# Mutating a minibinder against a Cdc48-like AAA ATPase

The target is an AAA family ATPase from Alphaproteobacteria, possibly the cell division control protein Cdc48, and the sequence may cover only one domain.

Target: MGKTQRAVADLFSQSIAESATAGPTIVLLDEVETLAADRSKLSLEANPVDVHRATDAVLVQLDMLAEHHPQLLFIATSNFPQAVDSAFLSRCDLVMEVPLPGKDACKQILVNCLSGLAKTFPVIGKLSSAHQFDACAGECVGLDGRAIRKVVANALAADPHVAIDPNKLTLEHLRVAIRQGKQTRLQGGKQK

Starting binder: MRVLVFKDGELIQEFEAENQAIIETENLEITVRMKDGYSYISVKNGDKTVAVVTKAREILLPQ

Folding the sequences together gives this model.
């Protein structure tokens, strides 16, 4: 366990309270299920006392911080919402699911990646103006933003000639990498 | 405004922003703007559940 989850919750509250006293504060709790795991599911199969106490401590600190610091904005994220404790969720003013990016968003993510590369490898910048670019970008639908960026990196690494000279990257390199990325995602997506 | 980002109970990002904060996680981009006493939140580029504890009047959903 490295650190007790109670000690983590106490440090968490102290840092936030100090910042909130000084002014408007945004707190992002990334992958919140690691701090506020659903106790009802854990108690049936695995019930370490430390997990229960850490979750309770986080909930108490959230209540106290929200009551005493009106300038706080808490944002929590999770890949596994079913693993988040229901008592934590009941304290949230809004819970929403963020869907995968649609075609236009996928295109913009791909354009951003290529534009960044074009600063060093200018010929890559021409790919976003190519006739077949919209179709290539549309093939990204089904991938999240991280997966699209990984596809671009994989496309650069897949062909030794492109690895040596990224200006040799083509739309076909991207389309192959997109298909491979989708196959990897489907295989991983069948497992919990 | 001050931004604190926690993962696994550790503070992994800390910065100040004036009117708009852009927070990037592994697979989300979260934009928070504060104007006229309200918080406007936009979340995009990911497949996650997002929960908010705030007096926000308007929250922009991703497209």
């Amino acid at each position: 366990m490295g650190k007790t989850q109670r000690a983590v919750a106490d440090l968490f509250s102290q840092s936030i309270a100090e910042s909130a006293t000084a002014g408007p504060t945004i707190v992002l709790l990334d992958e919140v299920e690691t701090l506020a795991a659903d106790r009802s599911k854990l108690s049936l199969e695995a019930n370490p006392v430390d997990v229960h106490r850490a979750t309770d401590a986080v909930l108490v600190q959230l209540d106290m911080l929200a009551e005493h610091h009106p300038q706080l904005l808490f944002i929590a994220t999770s890949n596994f919402p079913q693993a988040v404790d229901s008592a934590f969720l009941s304290r949230c003013d809004l819970v929403m699911e963020v869907p995968l990016p649609g075609k236009d968003a996928c295109k913009q993510i791909l354009v951003n990646c290529l534009s960044g590369l074009a600063k060093t490898f200018p010929v890559i910048g021409k790919l976003s103006s190519a006739h077949q670019f919209d179709a290539c970008a549309g093939e990204c639908v089904g991938l999240d933003g991280r997966a699209i960026r990984k596809v671009v990196a994989n496309a650069l690494a897949a062909d030794p000639h492109v690895a040596i000279d990224p200006n040799k990257l083509t739309l076909e390199h991207l389309r192959v990498a997109i298909r491979q990325g989708k196959q990897t995602r489907l295989q991983g997506g069948k497992q919990k | 405004m001050r931004v604190l980002v926690f993962k696994d109970g550790e503070l992994i990002q800390e910065f100040e922003a004036e009117n708009q904060a852009i927070i990037e996680t592994e697979n989300l981009e979260i934009t928070v703007r504060m104007k006229d006493g309200y918080s406007y939140i936009s979340v995009k580029n990911g497949d996650k559940t997002v929960a908010v504890v705030t007096k926000a009047r308007e929250i922009l959903l991703p497209q």

Nothing here was tested at the bench: all structures and all changes in binding are computational predictions.

## 1. p.Leu28Ala

The mutation p.Leu28Ala leaves predicted binding essentially unchanged, so the starting design remains the incumbent. The binder's Leu28 lies in a loop and rests against target Thr77, whereas the shorter alanine makes no lasting contact. Binder Asn27 gains a hydrogen bond to target Asn79, while binder Lys48 loses its salt bridge to target Asp30. The leucine contact appears dispensable.

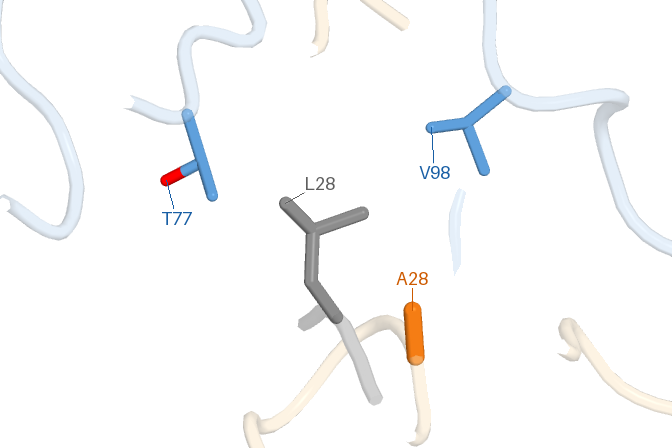
The p.Leu28Ala site with target Thr77 and Val98, showing the old side chain in gray, the new in orange and target residues in blue. Each close-up shows one of several predicted models, with close polar atoms joined by dashes; the discussion ignores those that don't recur across predictions.

## 2. p.Asp8Glu

The predicted effect of p.Asp8Glu is neutral, and the incumbent stands. In the loop after the binder's first strand, Asp8 hydrogen-bonds to target Thr34 and lies near the like-charged target Glu31. The longer glutamate exchanges the hydrogen bond for a packing contact with Thr34, but the two negative charges stay close.

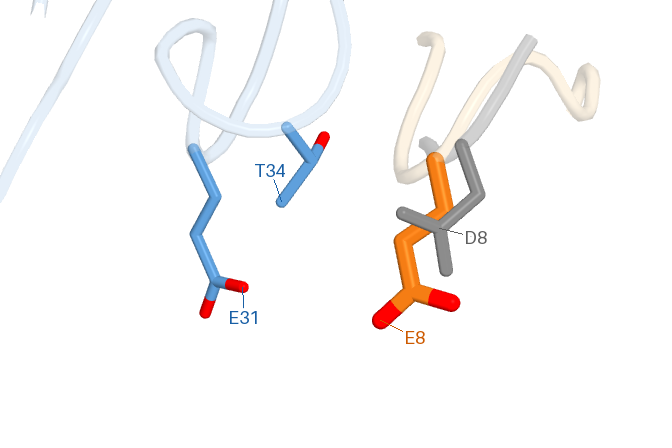
The p.Asp8Glu site with target Glu31 and Thr34.

## 3. p.Val32Arg

With p.Val32Arg the design is a poorer predicted binder, and the mutation is dropped. Val32, on the binder's fourth strand, sits against target Ile26. Arginine still touches Ile26 and also reaches target Leu73, but the binder shifts, and its Thr25, Leu28 and Ile30 lose contact with target Asp30, Thr77 and Leu28, respectively. A long, charged side chain probably fits this hydrophobic patch less well than compact valine.

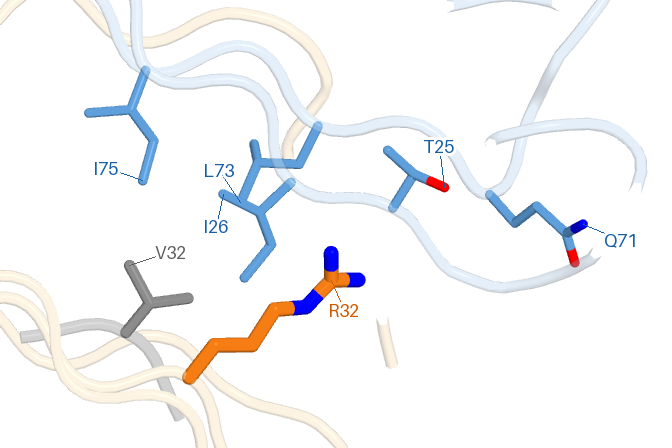
The p.Val32Arg site with target Ile26, Leu73 and Ile75 among the residues drawn.

## 4. p.Pro62Val

The mutation p.Pro62Val yields a better predicted binder, which becomes the incumbent. Pro62, on the binder's seventh and last strand, has no stable contact with the target. Valine lies against target Pro81, Val95 and Glu97, and forms backbone hydrogen bonds with target Met96 and Val98.

The binder also repositions. In the starting model its sixth strand pairs with the target's backbone around Met96, and that role now passes to the seventh. Proline has no amide hydrogen to donate and constrains the backbone, so removing it plausibly allows the new pairing, with a small nonpolar side chain suiting the surroundings.

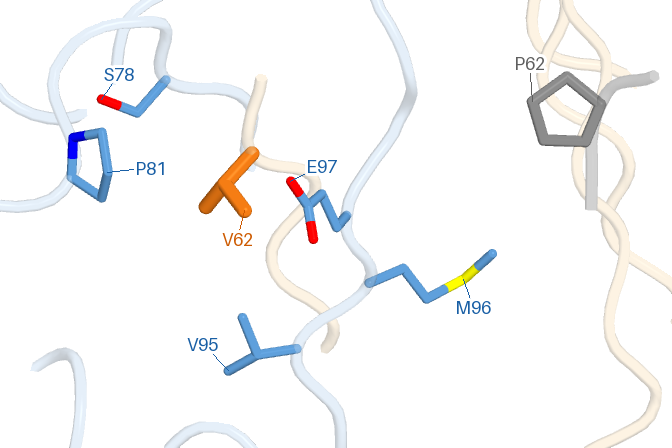
The p.Pro62Val site, with the old binder overlaid on the new pose, beside target Pro81, Val95, Met96 and Glu97.

## 5. p.Leu4Trp

Predicted binding is about the same after p.Leu4Trp, and the incumbent is kept. Leu4, on the binder's first strand, contacts target Ile16 and Val27, while its backbone pairs with target Ile26 and Leu28. Tryptophan preserves all of this and extends along the target helix to Leu11, Ser15 and Ser19. The site has room for the large ring, but the extra contact brings no evident advantage.

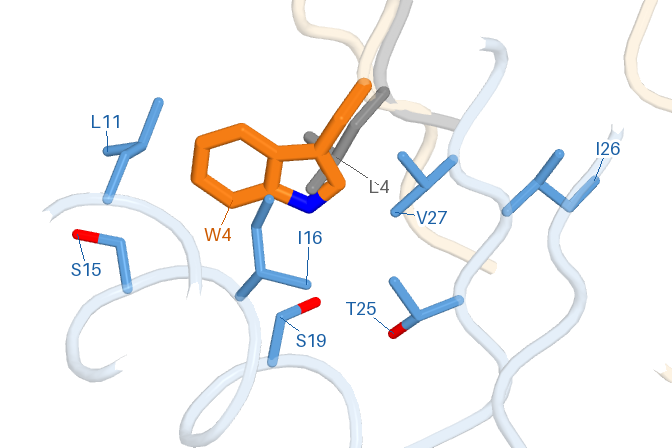
The p.Leu4Trp site with target Leu11, Ser15, Ile16, Ser19 and Val27.

## 6. p.Val62Ala

The mutation p.Val62Ala has no appreciable predicted effect, so valine stays. Alanine gives up the contacts with target Val95 and Glu97, but still touches target Pro81 and keeps the backbone hydrogen bonds to target Met96 and Val98. This suggests that the gain in step 4 comes mainly from backbone pairing, with valine's extra bulk adding little.

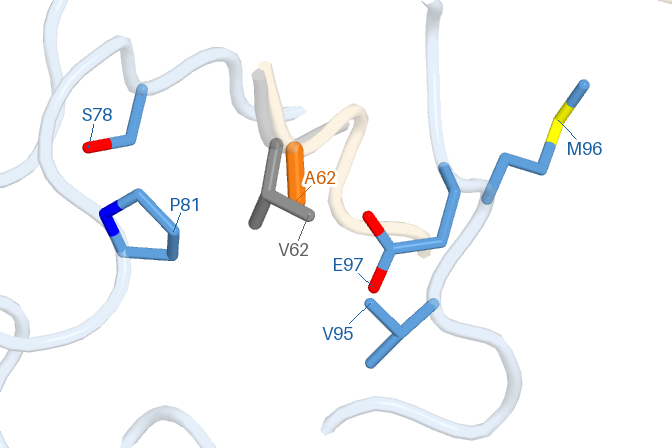
The p.Val62Ala site with target Pro81, Val95, Met96 and Glu97.

## 7. p.Asn27Asp

For p.Asn27Asp the predicted effect is positive, and this design, which also carries Val62, becomes the incumbent. Asn27, in a binder loop, hydrogen-bonds to target Asp144 and to the backbone of target Gly145 and Arg146. Aspartate lets go of Asp144, rests against Gly145, keeps the bond to the Arg146 backbone and forms a salt bridge with target Arg149. The neighboring binder Glu26 switches its own salt bridge from Arg146 to Arg149. The improvement probably reflects a better charge match with this arginine-bearing helix.

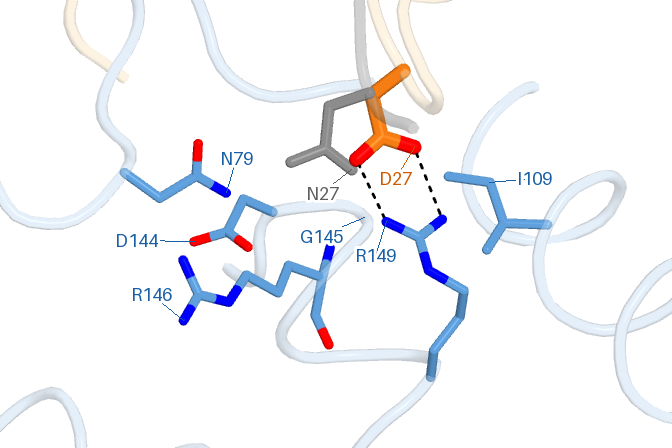
The p.Asn27Asp site with target Asp144, Gly145, Arg146 and Arg149.

## 8. p.Val3Met

The design with p.Val3Met is neither a better nor a poorer predicted binder, and the incumbent holds. Valine and methionine both contact target Ile26 from the binder's first strand. The longer side chain finds no further partner, so either nonpolar residue seems adequate.

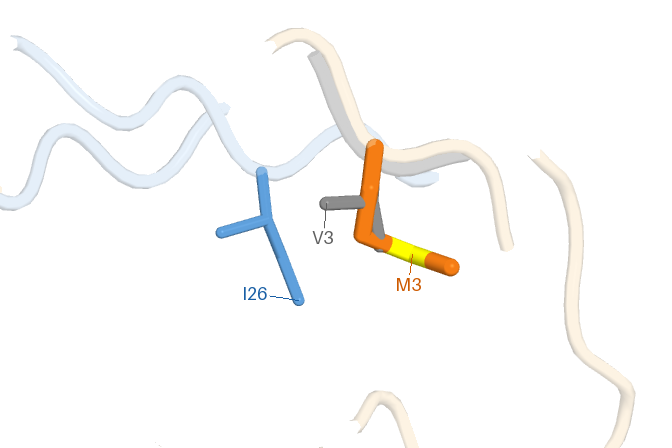
The p.Val3Met site with target Ile26.

## 9. p.Leu61Trp

Introducing p.Leu61Trp makes little difference to predicted binding, and the mutation is not retained. Leu61, on the binder's seventh strand, nestles against target Ile75, Thr77 and Met96, with backbone hydrogen bonds to target Ala76 and Ser78. Tryptophan keeps those bonds and the Met96 contact, but loses Ile75 and Thr77. A bulky hydrophobic residue appears tolerable while the strand pairing survives.

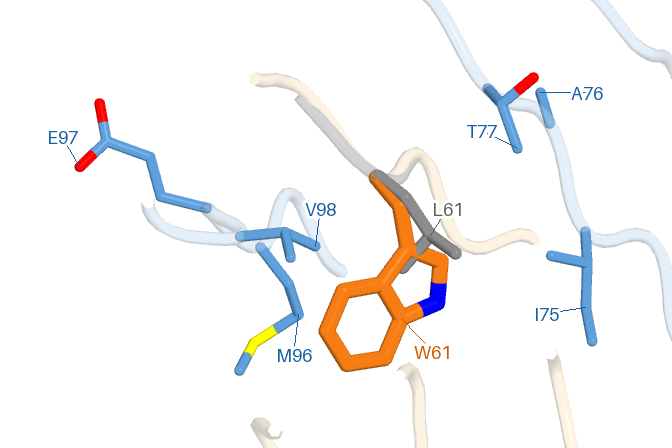
The p.Leu61Trp site with target Ile75, Ala76, Thr77 and Met96.

## 10. p.Glu58Ser

With p.Glu58Ser, predicted binding stays level and the incumbent is unchanged. Glu58, near the start of the binder's seventh strand, leans on target Phe74 and pairs through its backbone with target Asp93 and Leu94. Serine loses the Phe74 contact but adds hydrogen bonds to Asp93 and to the backbone of target Arg91. The pairing persists and probably matters more than either side chain.

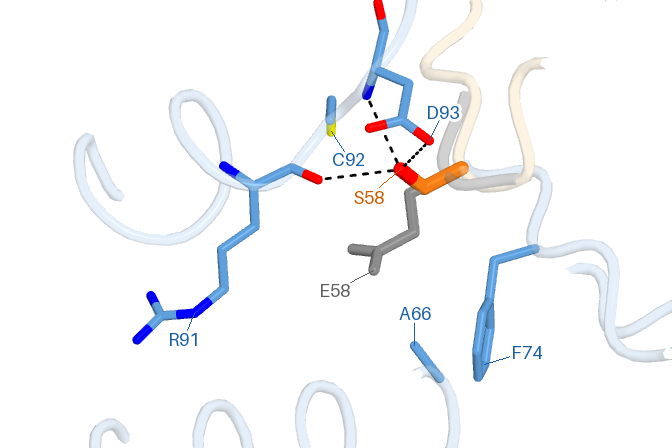
The p.Glu58Ser site with target Phe74, Arg91 and Asp93.

## 11. p.Asp47Asn

The predicted effect of p.Asp47Asn is negative, so aspartate is kept. Asp47, in a binder loop, hydrogen-bonds to the backbone of target Gly102. Asparagine loses this bond and only grazes target Asp104 and Ala105, and binder Asn45 comes away from target Val98. The two side chains are nearly the same size, so the likely explanation is that a charged carboxylate accepts a backbone hydrogen bond better than a neutral amide does.

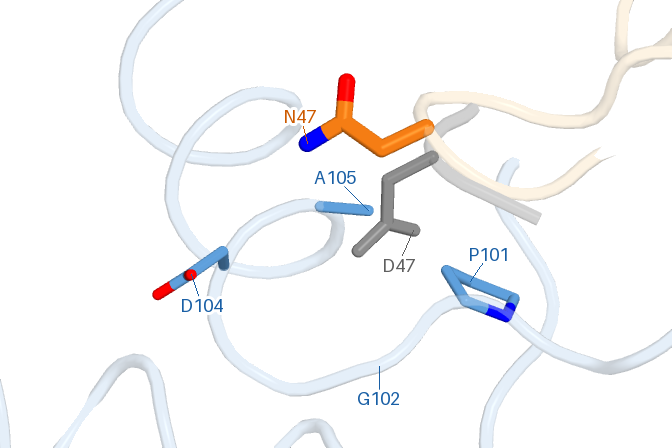
The p.Asp47Asn site with target Pro101, Gly102, Asp104 and Ala105.

## 12. p.Leu11Lys

The mutation p.Leu11Lys is neutral for predicted binding and is not carried forward. The binder's Leu11, on its second strand, only brushes the target's Leu11 and Ser15. Lysine forms a hydrogen bond to that serine, but at the rim of the interface such a bond probably competes with water and adds little.

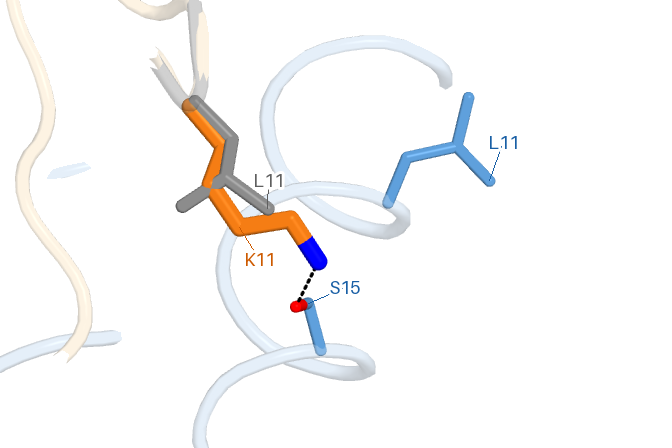
The p.Leu11Lys site with the target's own Leu11 and Ser15.

## 13. p.Met34Leu

No meaningful change in predicted binding follows p.Met34Leu, and the incumbent remains. Met34, on the binder's fourth strand, touches target Ile26, whereas the branched leucine just skims target Pro24 and Leu73. Binder Asp8 also loses its hydrogen bond to target Thr34. Neither lost contact seems essential, and binder Met1, Val3 and Val32 still cover Ile26.

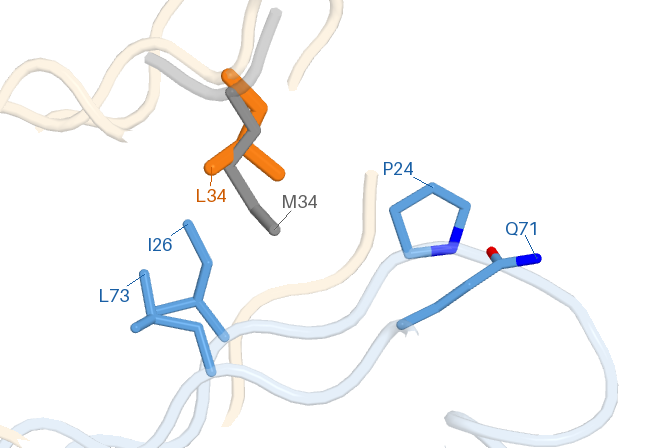
The p.Met34Leu site with target Pro24, Ile26 and Leu73.

## 14. p.Leu4Met

The design carrying p.Leu4Met matches the incumbent in predicted binding and does not replace it. In the incumbent, binder Leu4 now contacts target Ser15 and Ile16. Methionine reproduces these contacts and the backbone pairing with target Ile26 and Leu28. Together with step 5, this suggests that the position accepts hydrophobic side chains of quite different shapes.

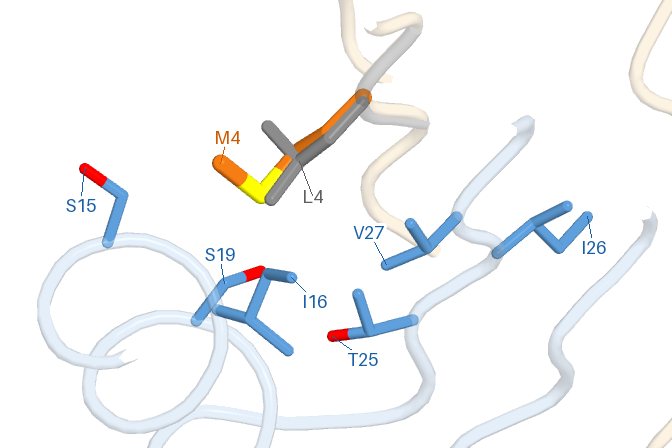
The p.Leu4Met site with target Ser15, Ile16, Ile26 and Val27.

## 15. p.Leu61Arg

The mutation p.Leu61Arg gives a poorer predicted binder and is discarded. Arginine keeps leucine's backbone bonds to target Ala76 and Ser78 and its contact with target Thr77. It leaves target Ile75 and Met96, instead touching target Val98 and hydrogen-bonding to target Asn79. Next door, binder Leu60 loses contact with target Thr77 and Val95. Tryptophan also leaves Ile75 in step 9 without penalty, so the more likely causes are the loss of Met96 and the introduction of a charge into a largely nonpolar site.

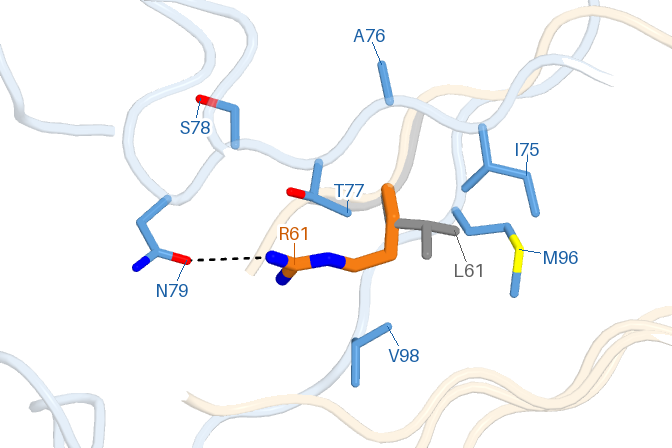
The p.Leu61Arg site with target Ile75, Thr77, Asn79, Met96 and Val98.

## 16. p.Val62Glu

For p.Val62Glu the predicted effect is strongly negative, and valine is retained. Glutamate makes no persistent contact, losing both the packing against target Pro81, Val95 and Glu97 and the backbone bonds to target Met96 and Val98. The binder shifts, and its Glu26 loses the salt bridge to target Arg149. Glutamate has the amide hydrogen that proline lacks, so that alone is not enough. Because alanine is tolerated, the likely problem is a longer, acidic side chain beside nonpolar residues and the negatively charged Glu97.

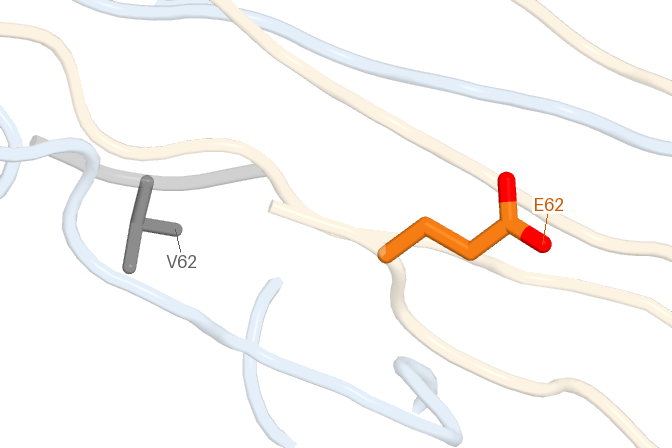
The p.Val62Glu site, with the old binder overlaid on the new pose and no target residue near enough to be drawn.

## 17. p.Glu58Lys

Predicted binding is essentially unaltered by p.Glu58Lys, and the incumbent stays. Lysine preserves the contact with target Phe74 and the pairing with target Asp93 and Leu94. It adds a salt bridge to target Asp63, packing against target Ala66 and Asp93, and a hydrogen bond to the backbone of target Arg91. These additions do not explain the neutral result, although the similar behavior of glutamate, serine and lysine points to a mainly backbone role.

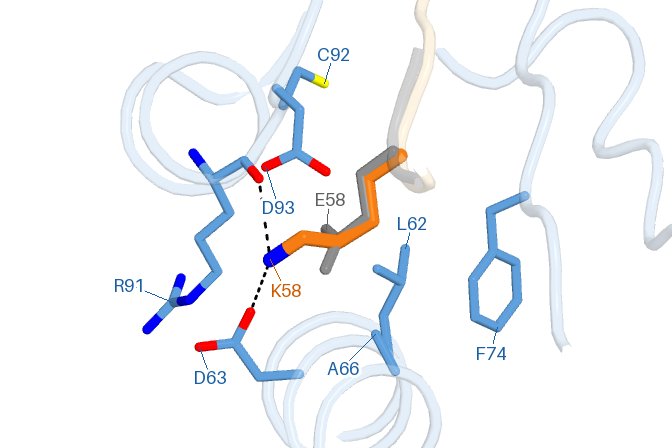
The p.Glu58Lys site with target Asp63, Ala66, Phe74, Arg91 and Asp93.

## The resulting design

The best design is p.Asn27Asp/p.Pro62Val, from steps 7 and 4. It is a far better predicted binder than the starting design, and its interface is modelled with confidence.

Final binder: MRVLVFKDGELIQEFEAENQAIIETEDLEITVRMKDGYSYISVKNGDKTVAVVTKAREILLVQ

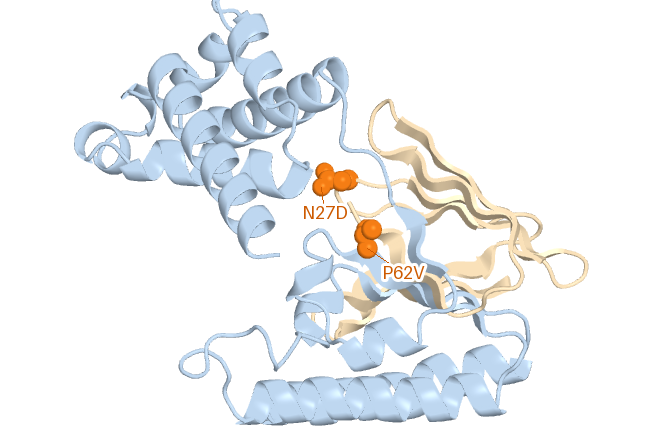
The whole final complex, with the target in pale blue, the binder in pale orange and the side chains changed from the start as orange spheres.

## What the predictions favor

The predictions favor a binder that pairs its strands with the target's backbone. Binder Arg2, Leu4 and Phe6 pair along target Pro24 to Asp30, while binder Arg57 to Gln63 run between target Phe74 to Ser78 and Asp93 to Val98. Binder position 62 is especially sensitive: it needs a free backbone amide and a small nonpolar side chain, such as valine or alanine.

Hydrophobic residues suit binder position 61, against target Met96, and position 32, against target Ile26. Acidic residues are favored in the loops, with binder Asp27 joining Glu26 at target Arg149 and binder Asp47 bonding to the backbone of target Gly102. Binder positions 3, 4 and 34 accept the nonpolar alternatives tried and position 58 accepts either charge, but extra contacts at positions 4, 11 and 58 bring no predicted gain.

The choices to avoid in the binder are proline and especially glutamate at position 62, arginine at 32 or 61, and asparagine in place of aspartate at 27 or 47.